# Recognition of a ribonuclease P protein by a helical minibinder

The target is the protein component of ribonuclease P from a Parcubacteria group bacterium. The binder is a 66-residue minibinder.

Target sequence: MLAKKYRLPVHKIFKIRGRTSGNNYFSVKITGNTLGFNRFGAVIGAKVSKKAVVRNKLRRLIFNTVRQNYKNMESPSGLDVLIIMKPAAVNLSEQEIKNLIIGALQRYVQ

Starting design: RSLVELFEEAAEREDLAFMKKTYKELRRRAGVSSAEYYETVEIDPAATMEDLTGLFAELYEKYFAQ

Computed backbone of the complex, before any changes:
């Protein structure tokens, strides 16, 4: 599980404004920070699942994927990154979701 | 006080019940436009602070932050 230091706090989730990128499955909002390390948030849209347990499971999958595949959390140009799962992703397997997140990290979060 | 401020204060003190109350009020205010879908979204019993924050932020951005 991604360590709490590298997860966005509640107030940053409300206030993250910046470059928005993505595809049919995920949106990624990115803004700079002054912390010297990257932070990640994950939002599962209400239309992805009406069930809280399902949304929590998907959030954990995203954070575990970030932890496993993004080796350098410390960065001189730290980024606050919000990953937003869209309804189209609901039919993807866990491995497909992981692959899409890895691709998004490589493409948008360097 | 805004609902955003109330929600953030509740989250800071880890008051999950009040976070749920504020989110339900946000849904009620949004209901003038598309409440039927959001009224069916589960916030109990597995709700967490992170899940509620995501739900609140999505709804607020869609209907109130412009």
């Amino acid at each position: 599980m991604l360590a709490k230091k590298y997860r966005l706090p509640v107030h940053k989730i409300f206030k993250i404004r910046g470059r928005t990128s993505g595809n049919n499955y995920f949106s990624v909002k990115i803004t700079g920070n002054t912390l010297g390390f990257n932070r990640f948030g994950a939002v599962i849209g209400a239309k992805v699942s009406k069930k809280a347990v399902v949304r929590n499971k998907l959030r954990r999958l995203i954070f575990n994927t970030v932890r496993q595949n993004y080796k350098n959390m410390e960065s001189p140009s730290g980024l606050d990154v919000l990953i937003i799962m869209k309804p189209a992703a609901v039919n993807l397997s866990e491995q497909e979701i992981k692959n899409l997140i890895i691709g998004a990290l490589q493409r948008y979060v360097q | 006080r805004s609902l955003v401020e109330l929600f953030e204060e509740a989250a800071e003190r880890e008051d999950l019940a009040f976070m749920k109350k504020t989110y339900k009020e946000l849904r009620r205010r949004a209901g003038v436009s598309s409440a039927e879908y959001y009224e069916t979204v589960e916030i109990d019993p597995a709700a967490t602070m992170e899940d509620l924050t995501g739900l609140f932020a999505e709804l607020y951005e869609k209907y109130f932050a412009q």

The design meets the target mainly through its first and fourth helices. Binder F7, E8 and A11 in helix 1, with T53, F56 and A57 in helix 4, cover a helical patch formed by target V10, H11, I13 and F14. Binder E50 forms a salt bridge with target R7, and D51 does so with target R55 and R59. Binder Y37, L55 and E58 lie against the target loop around A46, while binder K62 sits near the like charge of target K47.

All structures and outcomes described here are computed, and none has been measured. Each variant is compared with the reference, the best design up to that point.

## E8A

Per the model, E8A moves binding upward. The helix 1 glutamate lies against target H11 and F14, whereas alanine touches only H11. Elsewhere, binder E58 gains packing and a backbone hydrogen bond at target K47. Removing a charged group from beside an aromatic ring may help, as may the better fit at the loop. E8A is carried forward.

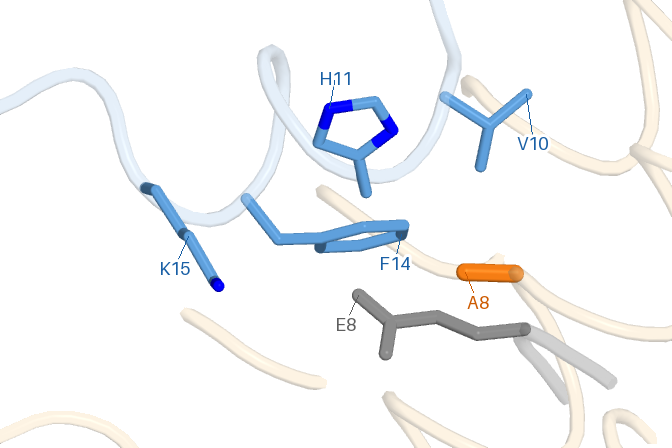
E8A near target V10, H11, F14 and K15, with the old side chain in gray, the new one in orange and target residues in blue. The close-ups each come from a single predicted structure, whose polar contacts are dashed; a bond that most other predictions lack is treated as absent in the text.

## G54S

With G54S, predicted binding goes up. The helix 4 glycine only grazes target V43, I44 and G45. Serine rests against V43 and I44 and forms hydrogen bonds with the I44 backbone and with target R59. A small hydroxyl-bearing side chain apparently fills the gap while satisfying the polar groups that line it. G54S joins the reference.

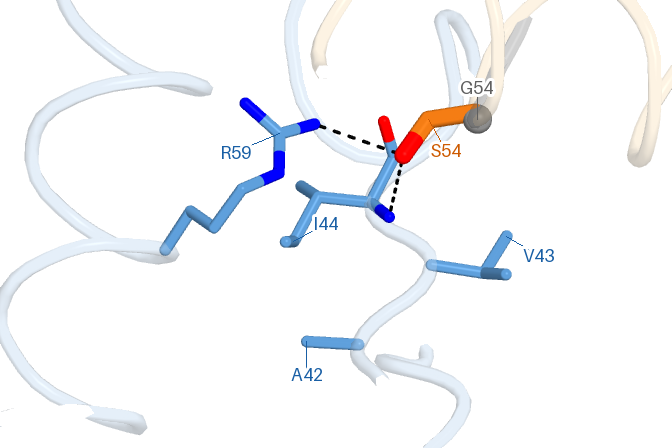
G54S beside target A42, V43, I44 and R59.

## F7M

F7M is predicted to weaken binding to the target. In the reference, this helix 1 phenylalanine spans target V10 and F14, but methionine reaches only F14. Binder T53 picks up contact with F14 and binder E61 pairs with target K29, yet these gains do not appear to replace the broad, rigid ring. F7 stays.

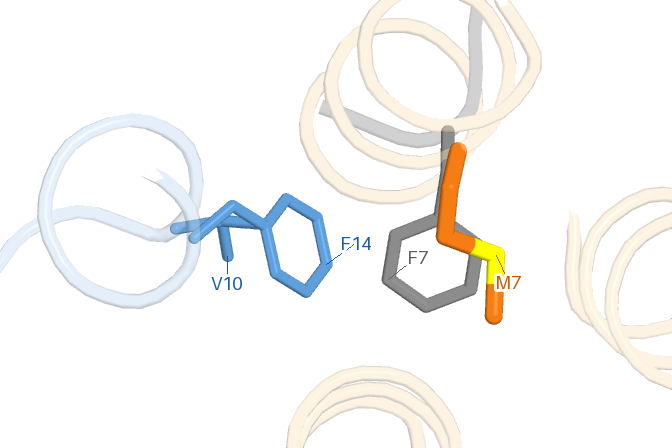
F7M with target V10 and F14.

## F7I+F56M

Once F7I+F56M is introduced, the modelled interaction weakens. Isoleucine, like methionine before it, keeps target F14 and loses V10, while M56 in helix 4 still touches F14. The pose shifts, bringing binder V4, A8 and Y60 into new contacts. Binder S54 loses its packing on target V43 and I44, and E58 its hydrogen bond to the target K47 backbone. The two rings may help seat the binder, but their contributions cannot be separated here. Both are retained.

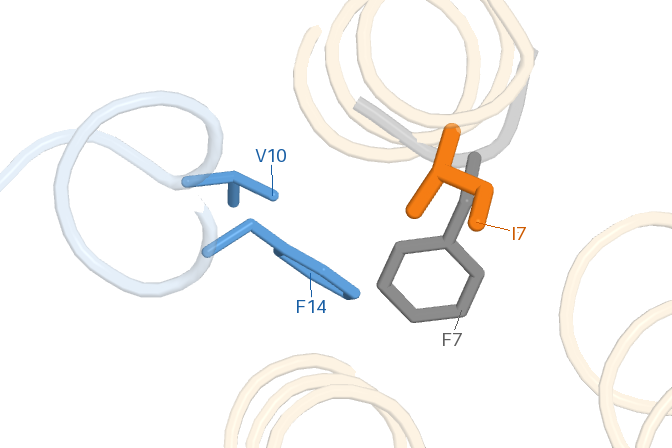
The F7I change with target V10 and F14.

## L55F

Carrying L55F, the binder is greatly impaired in predicted binding. The helix 4 leucine sits against target A46 and R55, and phenylalanine adds contact with G45. However, binder E58 loses its packing on G45 and its hydrogen bonds to the target A46 and K47 backbone. The ring probably crowds the loop, and a new salt bridge from binder E61 to target K29 does not compensate. L55 stays.

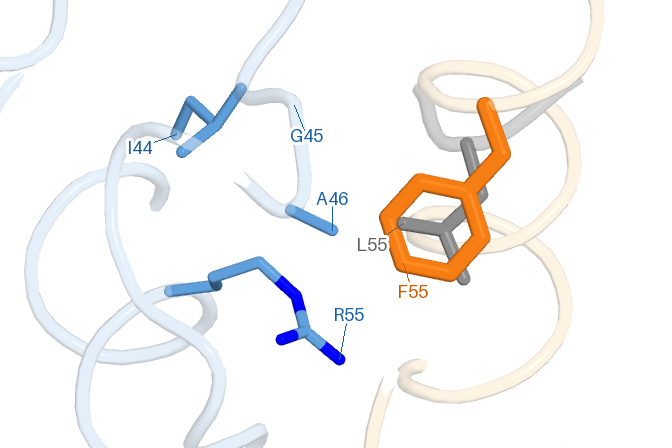
L55F beside target I44, G45, A46 and R55.

## F7E+E58R

Per the model, F7E+E58R sends binding sharply downward. No reliable pose emerges, so the new contacts are unknown. The first change puts a charge where a ring covered target V10 and F14. The second puts a positive side chain where glutamate bonded to the target backbone at A46 and K47. Either could be damaging, and neither is kept.

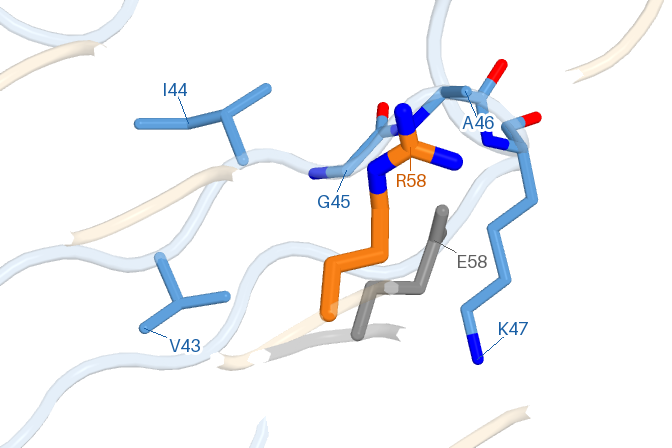
E58R near target V43, I44, G45, A46 and K47, with the variant laid onto the earlier design's pose.

## A47V+K62E

With A47V+K62E, predicted binding goes up by a large margin. At binder loop position 47, alanine grazes target N56 and R59, and valine grazes A52 instead. Next door, binder A46 now settles against target A52 and makes a backbone hydrogen bond to target N56. In helix 4, K62 has no steady partner in the reference, whereas E62 forms a salt bridge with target K47.

A better seated loop and a complementary charge are both plausible causes, and this variant cannot divide the credit. Both changes enter the reference.

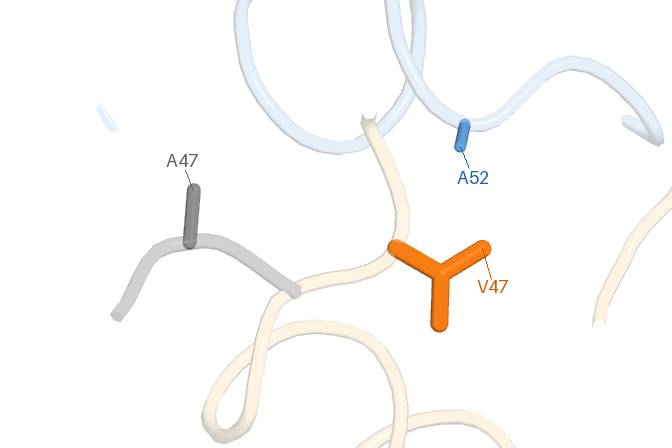
A47V beside target A52, with the old binder laid onto the new pose.

## A57M

A57M leaves predicted binding essentially unchanged. The helix 4 alanine touches target F14 and V43, and methionine extends further to I13 and L82. Binder E61 gains a salt bridge with target R17, while binder S54 loses a hydrogen bond to the target A42 backbone. The site evidently has room for a longer side chain, but the gains and the loss may cancel. The reference keeps A57.

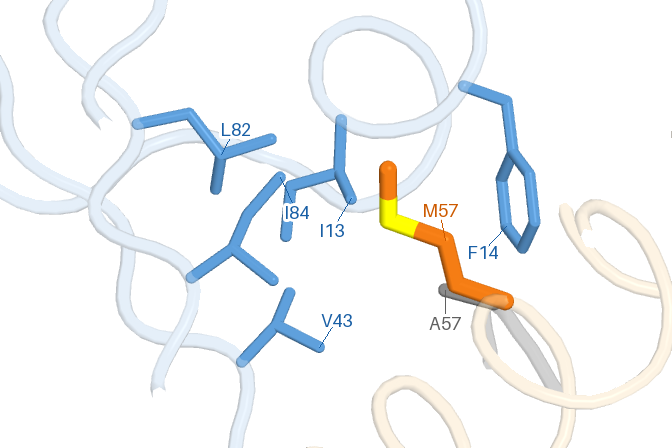
A57M among target I13, F14, V43, L82 and I84.

## L55F on the current reference

Once L55F is introduced into this background, the computed interaction weakens severely. Phenylalanine again adds target G45 to the leucine's contacts with A46 and R55. This time binder A46 loses its hold on target A52 and N56, and binder E50 loses its salt bridge with target R7. The losses differ between the two backgrounds, which suggests that the common problem is a ring too bulky to fit without disturbing other contacts. L55 stays.

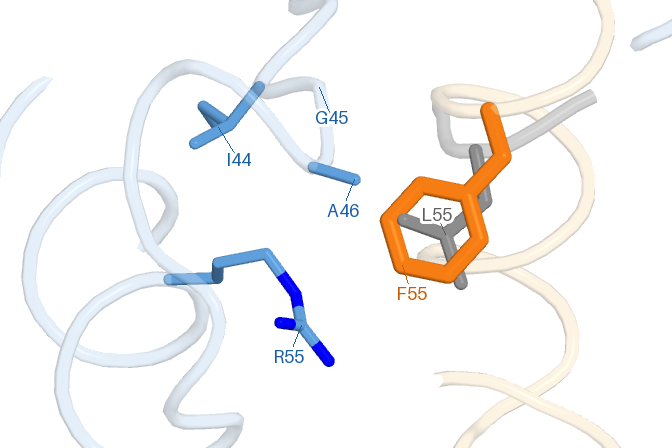
L55F with target I44, G45, A46 and R55.

## A8F+E58M

Carrying A8F+E58M, the binder is predicted to bind far less well than the reference. F8 spreads from target H11 onto V10 and F14. M58 touches target V43, G45 and I84, but cannot reproduce the glutamate's hydrogen bonds to the A46 and K47 backbone. Binder A57 also leaves target V43. Added nonpolar contact seems a poor exchange for those bonds, although bulk at position 8 may share the blame. Neither change is adopted.

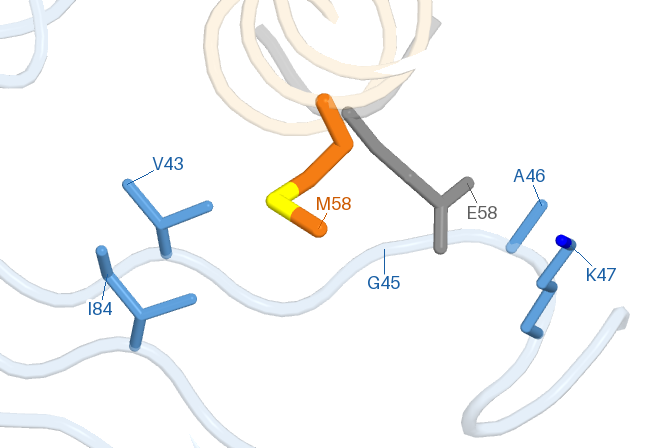
The E58M change near target V43, G45, A46, K47 and I84.

## E62R

Per the model, binding moves downward after E62R. Arginine lies against target K47, replacing a salt bridge with an encounter between positive charges. Because this change is made alone, it supports a preference for an acid at position 62, though it does not show how much of the earlier gain came from K62E. E62 stays.

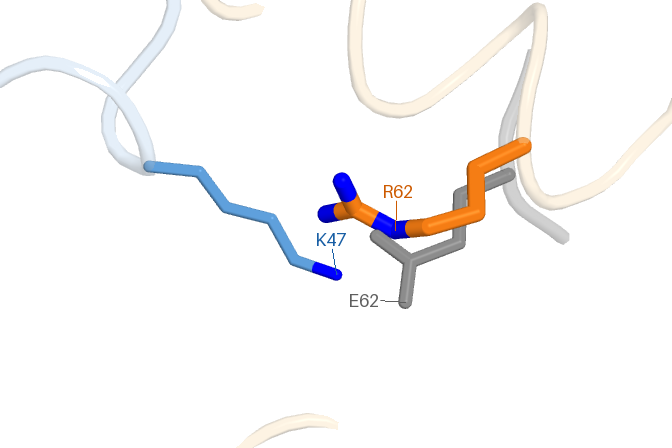
E62R beside target K47.

## V47I

With V47I, predicted binding goes down. Valine in the binder loop only brushes target A52, while isoleucine makes fuller contact with it. No lost interaction accompanies the change, so the contacts do not explain the result. The reference keeps V47.

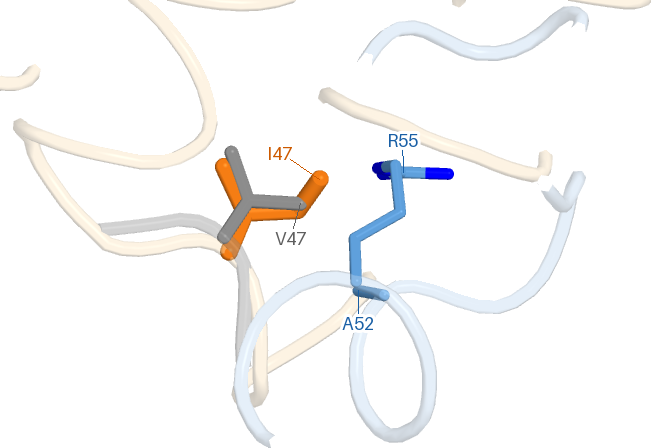
V47I near target A52 and R55.

## E50W+T53Y

E50W+T53Y is predicted to weaken binding greatly. Both positions lie in helix 4. Tryptophan remains against target R59 and adds a backbone hydrogen bond to it, but gives up the glutamate's salt bridge with target R7. Tyrosine extends the threonine's contact from target V10 to I13. The lost charge pair, the added bulk or both could be responsible. Neither change is kept.

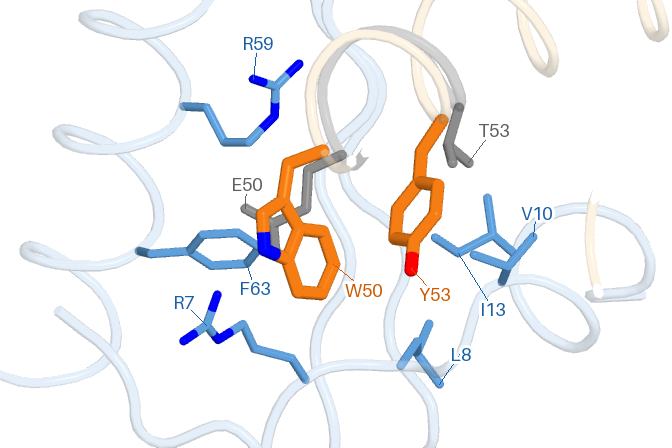
E50W+T53Y with target R7, V10, I13, R59 and F63.

## D44F

Once D44F is introduced, the modelled interaction weakens markedly. The aspartate in the binder loop scarcely reaches target A52, and phenylalanine finds no steady partner. Binder A46 loses its packing on A52, although binder T40 gains a backbone hydrogen bond to target R55 and binder T53 reaches target I13. Aspartate may help shape the loop or complement the basic surface nearby, so its slight direct contact could understate its role. D44 stays.

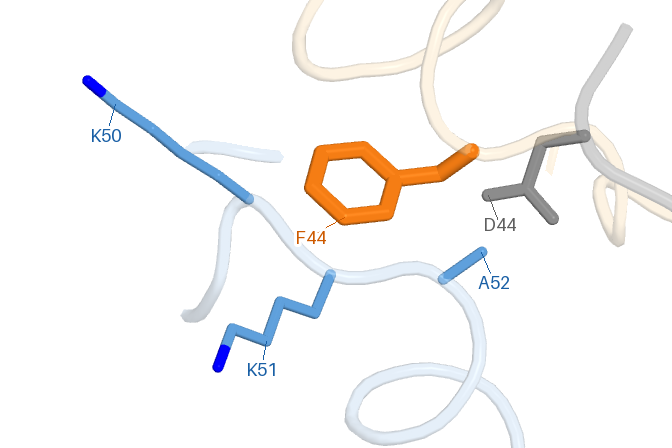
D44F near target K50, K51 and A52.

## D51T

Carrying D51T, the binder is impaired in predicted binding. The helix 4 aspartate forms salt bridges with target R55 and R59, whereas threonine merely rests against A52 and N56. Binder E50 also loses its pairing with target R7. New bonds from the E50 backbone to R59 and from binder E61 to target R17 appear insufficient to replace an acid between arginines. D51 stays.

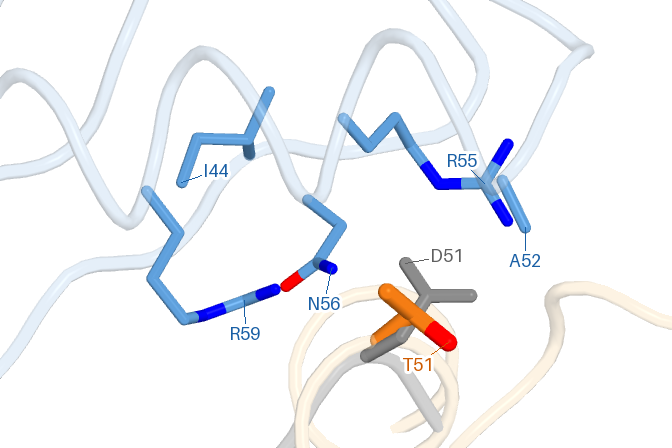
D51T among target I44, A52, R55, N56 and R59.

## A11F+E58N

Per the model, A11F+E58N moves binding downward. In helix 1, F11 touches target V10 just as alanine does, with no new partner. The shorter N58 keeps target G45 but loses the bonds to the A46 and K47 backbone. Binder E50, S54 and A57 each lose packing, while binder D44 gains a hydrogen bond to the target A52 backbone. The result fits a need for glutamate at position 58, but every replacement there comes with a second change, so this remains an inference. Neither change is kept.

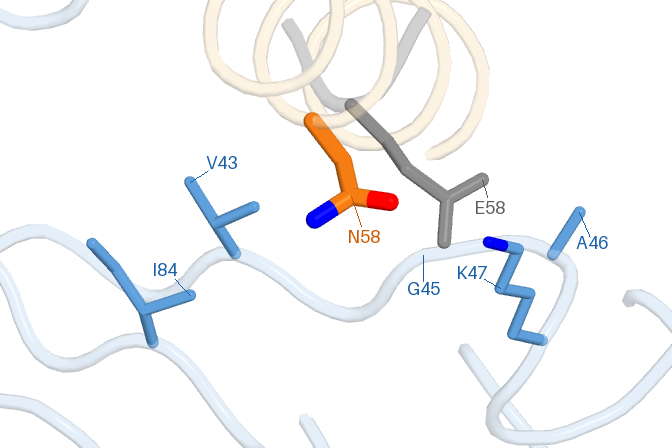
The E58N change near target V43, G45, A46, K47 and I84.

## The resulting design

The best design carries E8A+A47V+G54S+K62E. It is predicted to bind far better than the starting design, and its interface is modelled with confidence.

Final design: RSLVELFAEAAEREDLAFMKKTYKELRRRAGVSSAEYYETVEIDPAVTMEDLTSLFAELYEEYFAQ

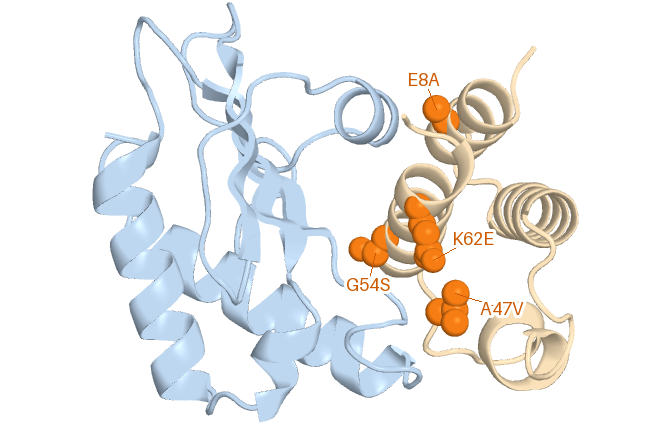
The whole final complex, with the target in pale blue, the binder in pale orange and the side chains that differ from the start as orange spheres.

## What this target wants from a binder

The predictions favor nonpolar cover for target V10 and F14, supplied by binder F7 with V4, A11, T53, F56 and A57 around it. Position 7 does best with a ring that reaches both residues, position 8 prefers alanine to glutamate, and position 57 accepts methionine without benefit.

Along the target strand and loop from A42 to K47, they favor precise polar contacts: serine at binder position 54 and probably glutamate at 58, both bonding to the target backbone, with leucine at 55. The basic residues call for acids, with binder E50 facing target R7, D51 facing R55 and R59, and E62 facing K47. In the binder loop, D44, A46 and V47 are the favored combination near target A52 and N56.

The models disfavor phenylalanine at binder positions 44 and 55, isoleucine at 47, a positive charge at 62 and the loss of the acid at 51. Larger hydrophobic side chains often add contact with this target, but the predicted gains accompany modest changes that improve fit, hydrogen bonding and charge pairing.